Q: What chemical problem does this site pose?

A: The target, a CBM2 domain-containing protein from Micromonosporaceae, presents a surface made mostly of strands, where acidic side chains, arginines and small hydrophobic patches lie close together. The binder, an antibody Fv, has to accommodate both signs of charge while covering the nonpolar parts. All structures and binding effects here are computed, not measured.

Q: The target sequence is: MGAWSVDTPDVRGTYRVVQSFRDGFIGEILIKNTAGSDRAWTVRLDFPAGVGELRNQWLEGQPQPVFTQVDGEFVWRSTVDVRPGSTVSLRFQFGRVNAAPVPSVCTVNDAPCAFP

The starting antibody is: VH: QVQLVQSGAEVKKPGASVKVSCKASGYTFIDFGISWVRQAPGQGIEWMGWILPYDGKTNYAQKVQGRVTMTTDRSTSTAYMDLRSLRSDDTAVYYCARLAFPYTGDKIKPLSIDVWGQGTTVTVSS VL: DVVMTQSPLSLPVTLGQPASISCRSSQSLLDSYGRNRLNWFQQRPGQSPRRLIYKASNRVSGVPDRFSGSGSGTDFTLKISRVEAEDVGFYYCMQGLQSPITFGGGTKVEIK

Folding the sequences together gives this model.
């Protein structure tokens, strides 16, 4: 078992912090399908110790993904494929942050997320 | 709450088969795998294999390869473990347990067992 | 196969005193993201196992904070800061890095 290569994956994730608060933050993974056909996606997200509890999570303006938390890791799986060239925005709100809100794991279909 | 409830105790003779059921509740059945393990009297825990309900993929421990079949029924959220050609050293408590790591793509990710059934005692004696 | 070795096999402990259980793996349990794929389970007499610790050091919700896990790579420790009567039973480590899933041989904790 191994990780996918970071070279030009068909489905790409970009992580950013959308908004910071004193007691939490909202983050986003933009998921883009650069392939020539529809693609399903799976997101895995984890943070270092010190990031608070997940308060909310959603897919902007889209049918919601299946969400689960596995050994503290956050996993989303698409219920509707992303069409070629299209982008969807996965958002999540975490509570109190005692560490920088930079993921220790961020992948889309096992490819590492980009950070702008 | 997540719960796995197993079928009742079984007494079998050598050469027979046993089929243990494991009914899941409190979560979306196809999102997690089911692992089967056993514990012989006074012994440690031995892994038997796992099954992924969403596609039926299995992985069996070598010791039981060829004698075990694991299946699921999505409509009843139930996993089954069928062990054939029973021997006296198959006497054990058999547990189902939830695998806490979703399958992605063609690659199998690290697996974790989080919730256990209550166990099913299978006694094989002549 | 990843071999998991626990010590001691038997651990008699005076009530209220600390207990420490060691688990060693035959190869590193670090995954490709640097996380230790090691779990600790407790099996009380007559009961099925329950998970205490995941990813080497993360306590499962509802597990008393007298339980803690530490270690990395191949060497891991479960500690009970003050043993209570309800802590009697067997403790197992388990690696979830790869198939086949493998368990340590177990450590029997008992009150002396």
């Amino acid at each position: 078992m191994g990780a996918w290569s970071v070279d030009t994956p068909d489905v790409r994730g970009t992580y950013r912090v959308v908004q910071s608060f004193r007691d939490g933050f909202i983050g986003e993974i933009l998921i883009k399908n650069t392939a020539g056909s529809d693609r399903a996606w799976t997101v895995r997200l984890d943070f270092p110790a010190g990031v608070g509890e997940l308060r909310n999570q959603w897919l902007e303006g889209q049918p919601q993904p299946v969400f689960t938390q596995v050994d503290g890791e956050f996993v989303w799986r698409s219920t509707v494929d992303v069409r070629p060239g299209s982008t969807v925005s996965l958002r999540f709100q975490f509570g109190r942050v005692n560490a920088a809100p930079v993921p220790s794991v961020c992948t889309v279909n096992d490819a590492p997320c980009a950070f702008p | 709450q997540v719960q796995l409830v197993q079928s009742g105790a079984e007494v079998k003779k050598p050469g027979a088969s046993v089929k243990v059921s494991c009914k899941a509740s409190g979560y979306t059945f196809i999102d997690f795998g089911i692992s089967w393990v056993r514990q012989a009297p006074g012994q440690g825990i031995e892994w038997m294999g796992w099954i992924l309900p969403y596609d039926g993929k299995t992985n069996y421990a070598q010791k039981v390869q060829g004698r075990v079949t694991m299946t699921t029924d999505r409509s009843t959220s139930t996993a089954y473990m069928d062990l054939r050609s029973l021997r006296s050293d198959d006497t054990a408590v058999y547990y189902c347990a939830r695998l806490a790591f979703p399958y992605t793509g063609d690659k199998i990710k690290p697996l974790s067992i989080d919730v256990w059934g209550q166990g099913t005692t299978v006694t094989v004696s002549s | 196969d990843v071999v998991m070795t626990q010590s001691p096999l038997s651990l008699p402990v005076t009530l209220g005193q600390p207990a420490s259980i060691s688990c060693r793996s035959s190869q590193s349990l670090l995954d490709s993201y640097g996380r230790n794929r090691l779990n600790w389970f407790q099996q009380r007499p007559g009961q099925s196992p329950r998970r205490l610790i995941y990813k080497a050091s993360n306590r499962v919700s509802g597990v008393p904070d007298r339980f803690s896990g530490s270690g990395s790579g191949t060497d891991f420790t479960l500690k009970i800061s003050r043993v209570e009567a309800e802590d009697v039973g067997f403790y197992y480590c388990m690696q979830g890095l790869q198939s086949p899933i493998t368990f340590g041989g177990g450590t029997k904790v008992e009150i002396k």

How do they meet?

A: With residues numbered sequentially along each chain, light-chain Arg35, Arg37, Arg51 and Lys55 form salt bridges with the target's acidic cluster of Asp46, Asp71 and Glu73. Heavy-chain Phe32 and Pro102 rest on target Val70, and heavy-chain Asp31 pairs with target Arg77. This design is the running best at the outset.

Q: What does light-chain p.Tyr54Trp do?

A: The mutant is inferior by the score. This framework tyrosine lies against target Asp71 and Gly72. The larger indole may fit poorly there, but the model cannot place the mutant reliably, so its contacts are unknown.

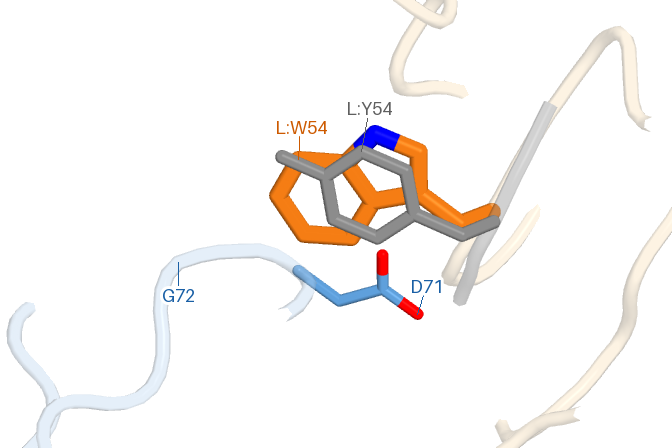
Light-chain p.Tyr54Trp beside target Asp71 and Gly72, with the old side chain gray, the new one orange and target residues blue. The close-ups each come from a single predicted structure, whose polar contacts are dashed; only those that persist from model to model count as bonds in the text.

Q: What about heavy-chain p.Ala100Val with light-chain p.Arg35Phe and p.Arg37His?

A: That combination is less likely to bind, by the model. Heavy-chain Ala100 only grazes target Val70 and Asp71, whereas both arginines pair with target Glu73, and Arg35 also with Asp46. Losing that charge could outweigh easing their repulsion with target Arg44, though the pose is uncertain and no mutation is isolated.

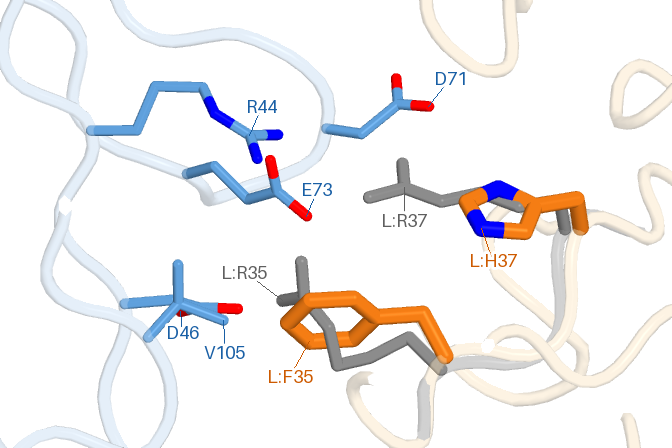
Light-chain p.Arg35Phe and p.Arg37His, laid onto the earlier pose, with target Arg44, Asp46 and Glu73.

Q: And light-chain p.Arg37Trp alone?

A: By the score it is inferior. Tryptophan cannot keep the arginine's salt bridge to target Glu73. No dependable pose emerges, but the result suggests that this pairing is worth the like charge of nearby target Arg44.

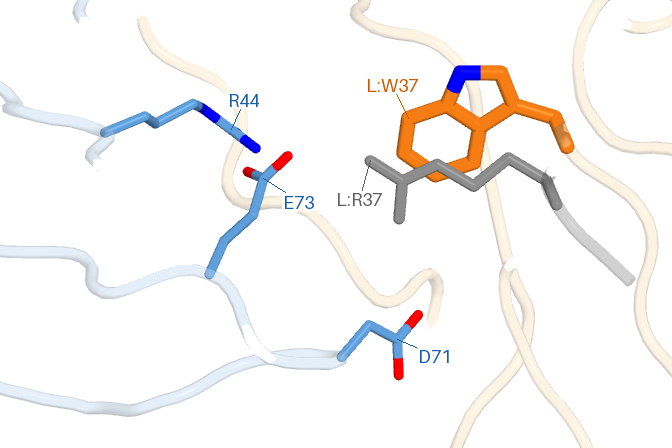
Light-chain p.Arg37Trp with target Arg44, Asp71 and Glu73.

Q: How does heavy-chain p.Ser112Lys fare?

A: It is less likely to bind, by the model. This CDR-H3 serine hydrogen-bonds to target Asp71. Lysine could in principle form a salt bridge there, but may be too long for the space; its placement is unresolved.

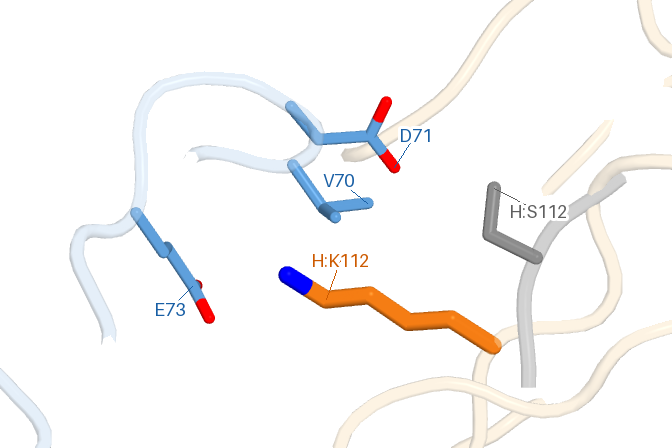
Heavy-chain p.Ser112Lys with target Val70, Asp71 and Glu73.

Q: And heavy-chain p.Ser112Arg?

A: This mutant too is inferior by the score, with no trustworthy pose. Target Asp71 already pairs with light-chain Arg51, so a small hydroxyl may serve it better than another long cation.

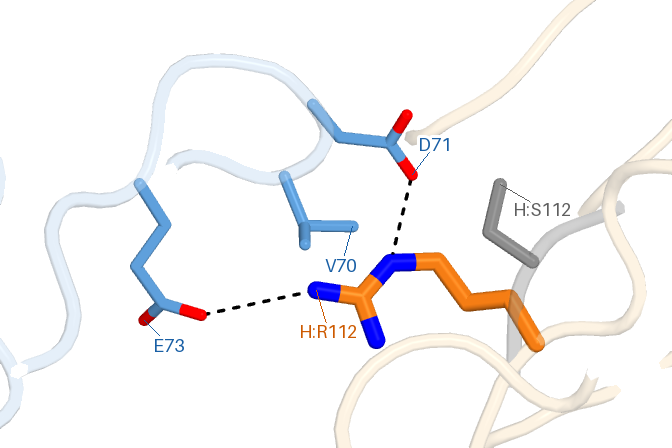
Heavy-chain p.Ser112Arg with target Val70, Asp71 and Glu73.

Q: What comes of heavy-chain p.Ile108Phe with light-chain p.Tyr33Arg and p.Tyr54Trp?

A: Together they are less likely to bind, by the model. Heavy-chain Ile108 has no lasting target contact, while light-chain Tyr33, in CDR-L1, covers target Val105. The mutant's pose is unclear, and because p.Tyr54Trp is unfavorable alone, the other mutations cannot be judged.

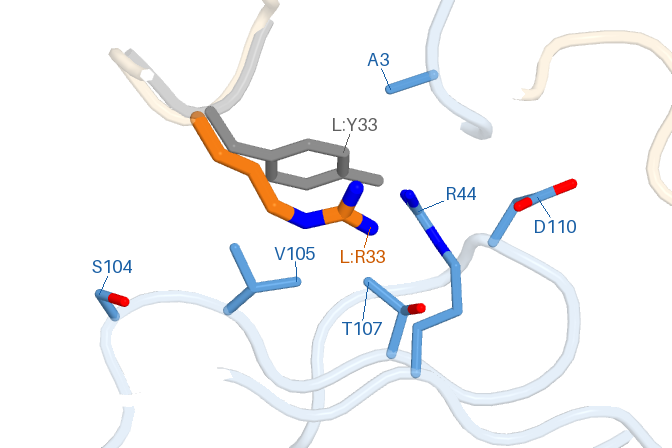
Light-chain p.Tyr33Arg, laid onto the earlier pose, with target Arg44, Val105 and Asp110.

Q: What about heavy-chain p.Phe101Trp with light-chain p.Arg35Phe?

A: The pair is inferior by the score. Heavy-chain Phe101 merely brushes target Arg44, Val70 and Glu73. At light-chain position 35, phenylalanine might still cover target Val105 but offers the acids no polar partner. Without a firm pose, either mutation could be responsible.

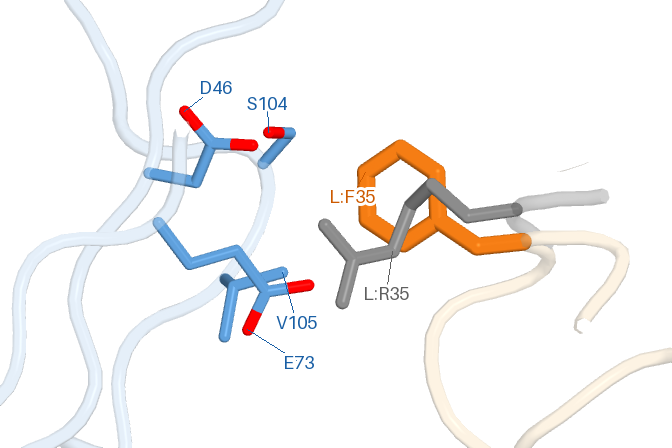
Light-chain p.Arg35Phe with target Asp46, Glu73 and Val105.

Q: How does light-chain p.Tyr54Asn compare?

A: By the model, it is less likely to bind, and its position stays uncertain. Since both a smaller and a larger residue fare worse, tyrosine plausibly has the shape to cover target Asp71 and Gly72.

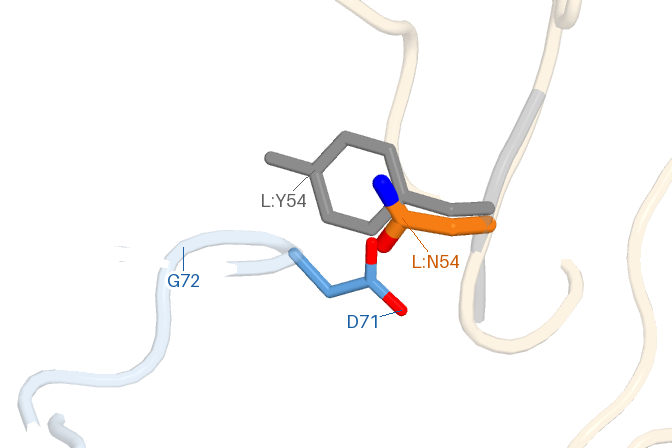
Light-chain p.Tyr54Asn with target Asp71 and Gly72.

Q: What of heavy-chain p.Lys109Tyr with light-chain p.Arg35Trp and p.Arg37Asn?

A: This mutant is inferior by the score. Heavy-chain Lys109 makes no persistent target contact, but replacing both arginines removes their salt bridges to the acidic cluster. That is a plausible cause, although no reliable pose supports it.

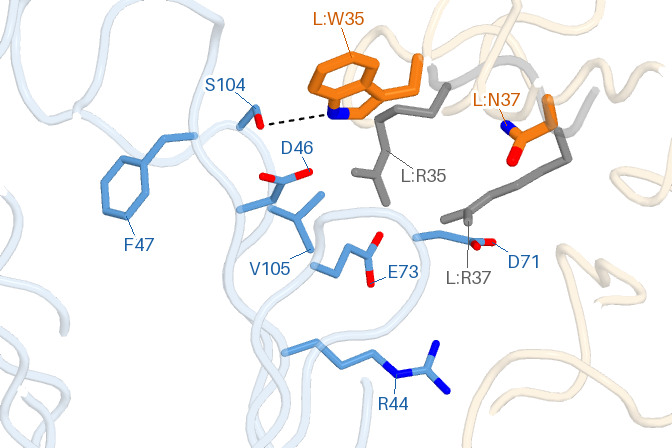
Light-chain p.Arg35Trp and p.Arg37Asn with target Arg44, Asp46 and Glu73.

Q: And heavy-chain p.Lys109Glu by itself?

A: The charge reversal is less likely to bind, by the model. The lysine has no regular partner on the target and the mutant has no settled pose, so contacts do not explain this.

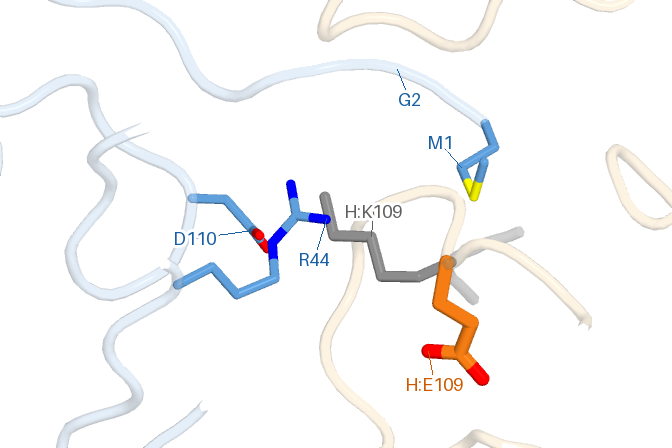
Heavy-chain p.Lys109Glu, laid onto the earlier pose, with target Arg44 and Asp110.

Q: What happens with heavy-chain p.Asp31Asn, p.Pro102Ala and p.Thr104His?

A: The mutant is superior by the score and becomes the running best. The pose shifts. Heavy-chain Asn31, in CDR-H1, trades the salt bridge with target Arg77 for a backbone hydrogen bond to it and packing against Val66. In CDR-H3, Ala102 sits on target Thr42, where proline sat on Val70 and Val75. His104 keeps threonine's hydrogen bond to target Asp110 and lies against that residue instead of Thr42.

Elsewhere, heavy-chain Phe101 meets target Arg77, and heavy-chain Tyr103 gains packing on target Ala40 and a backbone hydrogen bond to Thr42. Heavy-chain Ser112 loses its bond to target Asp71, and light-chain Lys55 its bridge to target Asp46. Removing proline may let the loop resettle, but the credit belongs to the set.

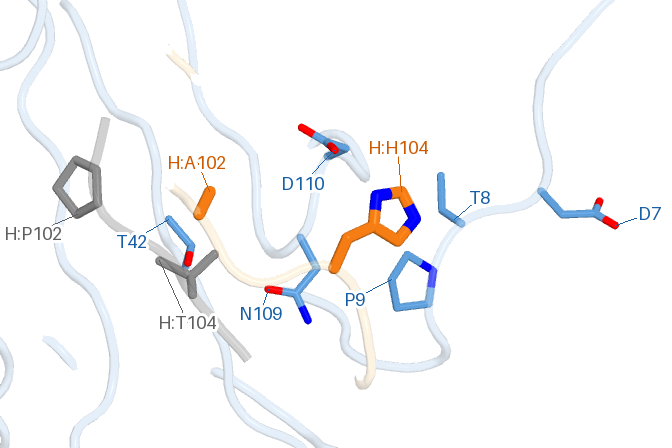
Heavy-chain p.Thr104His and p.Pro102Ala with target Thr42 and Asp110, the earlier binder laid onto the mutant's pose.

Q: From there, what do heavy-chain p.Ala102Pro, p.His104Ser and p.Ser112Asn do?

A: They leave it less likely to bind, by the model, with no convincing pose. Ala102, which lies on target Thr42, and His104, which bonds to target Asp110, are both replaced; Ser112 has only marginal contact by now. Proline may stiffen the loop unhelpfully, but the effects cannot be separated.

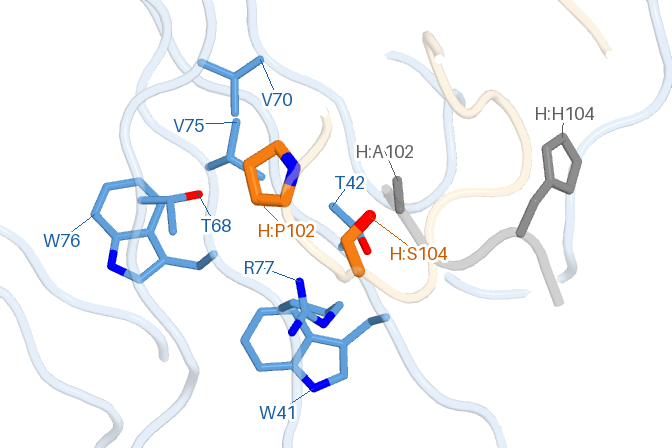
Heavy-chain p.His104Ser and p.Ala102Pro, laid onto the earlier pose, with target Thr42, Val70 and Val75.

Q: What does light-chain p.Lys55Tyr do?

A: It is inferior by the score. In CDR-L2, tyrosine still leans on target Asp71, but loses lysine's hydrogen bond to that backbone and reduces the salt bridge with target Glu73 to a hydrogen bond. Light-chain Arg37 loses its bridge to Glu73 too. Heavy-chain Ile30 and Leu111 gain contacts with target Arg77 and Arg44, respectively, which apparently do not compensate for leaving the acid less well paired.

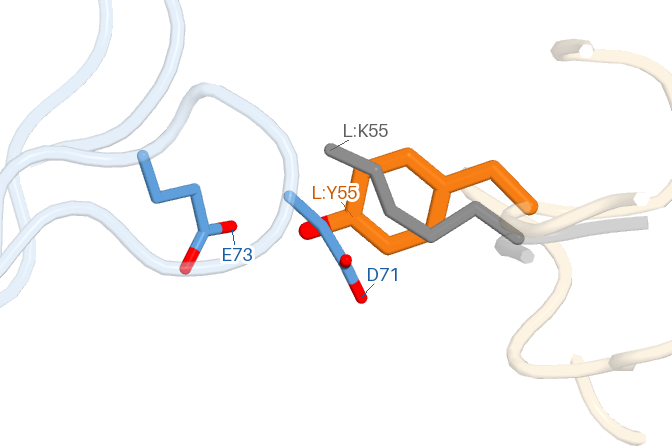
Light-chain p.Lys55Tyr with target Asp71 and Glu73.

Q: And heavy-chain p.Leu111Tyr?

A: By the model, this mutant is far more likely to bind, and it takes over as the running best. Yet the CDR-H3 leucine only skims target Arg44, and the tyrosine only skims Val70, so direct contact does not explain the gain.

The pose moves again. Heavy-chain Phe32 passes from target Thr68 to Gln69, heavy-chain Tyr54 settles on target Val66, and heavy-chain Phe101 makes a backbone hydrogen bond to target Thr68. Heavy-chain Asn31 lets go of target Val66 and Arg77. The ring may act indirectly, by reseating the loops along this strand.

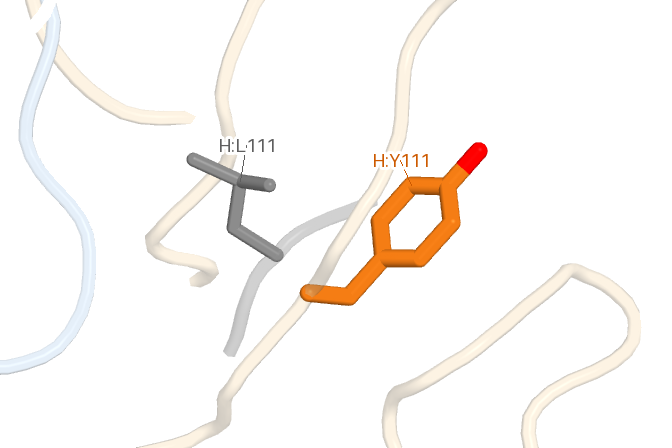
Heavy-chain p.Leu111Tyr, the earlier binder laid onto the mutant's pose, with no target residue near enough to be drawn.

Q: How does light-chain p.Arg35Pro fare?

A: It is far inferior by the score. The salt bridges to target Asp46 and Glu73 vanish, and proline scarcely reaches Glu73. Heavy-chain Phe32 also leaves target Gln69. Heavy-chain Tyr111 gains contact with target Arg44, and light-chain Tyr33 with target Asp110, but the net loss is large. Proline probably leaves the acids unattended, and may distort CDR-L1.

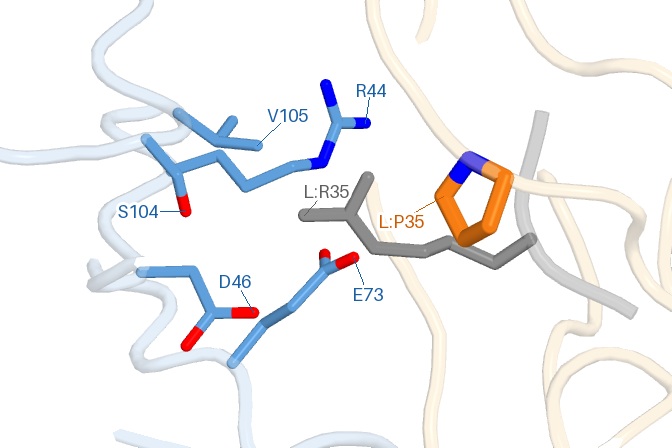
Light-chain p.Arg35Pro with target Arg44, Asp46 and Glu73.

Q: What about heavy-chain p.Gly105His with light-chain p.Tyr33Leu?

A: The pair is less likely to bind, by the model. Heavy-chain His105 hydrogen-bonds to target Asp110, whereas glycine lightly touches target Thr42 and Arg77. Light-chain Leu33 keeps tyrosine's packing on target Arg44 and Val105 but loses its hydrogen bond to Asp110. The cost could lie in the missing hydroxyl or in the lost flexibility of glycine.

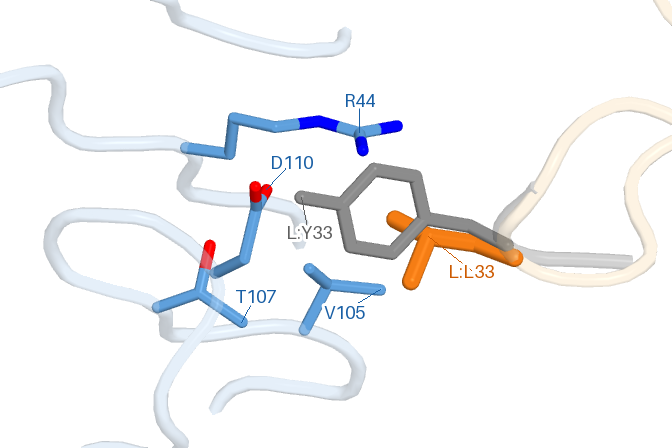
Light-chain p.Tyr33Leu with target Arg44, Val105 and Asp110.

Q: And heavy-chain p.Leu52Ile with light-chain p.Arg35Tyr?

A: This mutant is superior by the score and is the new running best. Heavy-chain position 52, in CDR-H2, has no sustained target contact before or after. Light-chain Tyr35 gives up arginine's salt bridges, but hydrogen-bonds to target Asp46, lies against Glu73 and Val105, and puts no positive charge beside Arg44. Target Arg44 gains hydrogen bonds with light-chain Tyr33 and heavy-chain Tyr111, the latter also packing on target Val70. Heavy-chain His104 loses its bond to target Asp110.

Tyrosine may suit position 35 because it combines a ring with a hydroxyl, which phenylalanine, tryptophan and proline do not. However, neither mutation is tested alone, and the phenylalanine and tryptophan mutants have a different background.

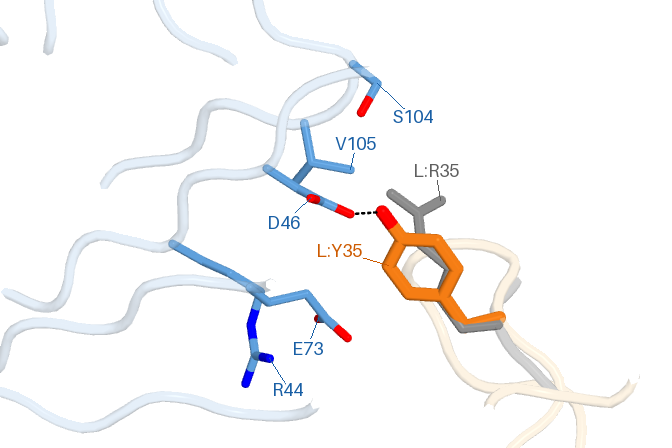
Light-chain p.Arg35Tyr with target Arg44, Asp46, Glu73 and Val105.

Q: Which design is best overall?

A: That last mutant, which is far superior to the start by the score and has a confidently predicted interface. It carries heavy-chain p.Asp31Asn, p.Leu52Ile, p.Pro102Ala, p.Thr104His and p.Leu111Tyr, plus light-chain p.Arg35Tyr.

Its sequence is: VH: QVQLVQSGAEVKKPGASVKVSCKASGYTFINFGISWVRQAPGQGIEWMGWIIPYDGKTNYAQKVQGRVTMTTDRSTSTAYMDLRSLRSDDTAVYYCARLAFAYHGDKIKPYSIDVWGQGTTVTVSS VL: DVVMTQSPLSLPVTLGQPASISCRSSQSLLDSYGYNRLNWFQQRPGQSPRRLIYKASNRVSGVPDRFSGSGSGTDFTLKISRVEAEDVGFYYCMQGLQSPITFGGGTKVEIK

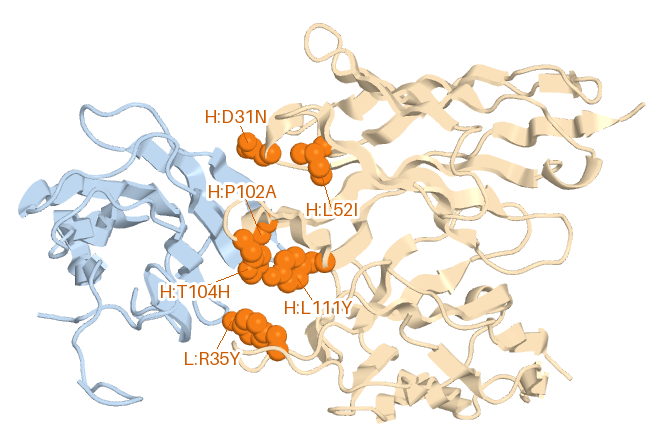
The whole final complex, with the target pale blue, the binder pale orange and side chains that differ from the start as orange spheres.

Q: So what does this target want from a binder?

A: The predictions favor positive charge at the acidic cluster, from light-chain Arg37, Arg51 and Lys55, with light-chain Tyr54 and a small hydroxyl at heavy-chain Ser112 against target Asp71. Around target Arg44, where charges mix with nonpolar surface, they favor tyrosines that both pack and hydrogen-bond: light-chain Tyr33 and Tyr35, and heavy-chain Tyr111.

Along target Val66 to Val70, the favored design lays heavy-chain aromatics Phe32, Tyr54, Phe101 and Tyr103. Small residues complete CDR-H3, with Ala100 on target Val70, Ala102 on target Val75, and Gly105 making a backbone hydrogen bond to target Arg77.

The predictions argue against aromatic replacements for light-chain Arg37 or Lys55, resizing light-chain Tyr54, long cations at heavy-chain position 112, glutamate at heavy-chain position 109 and, strongly, proline at light-chain position 35.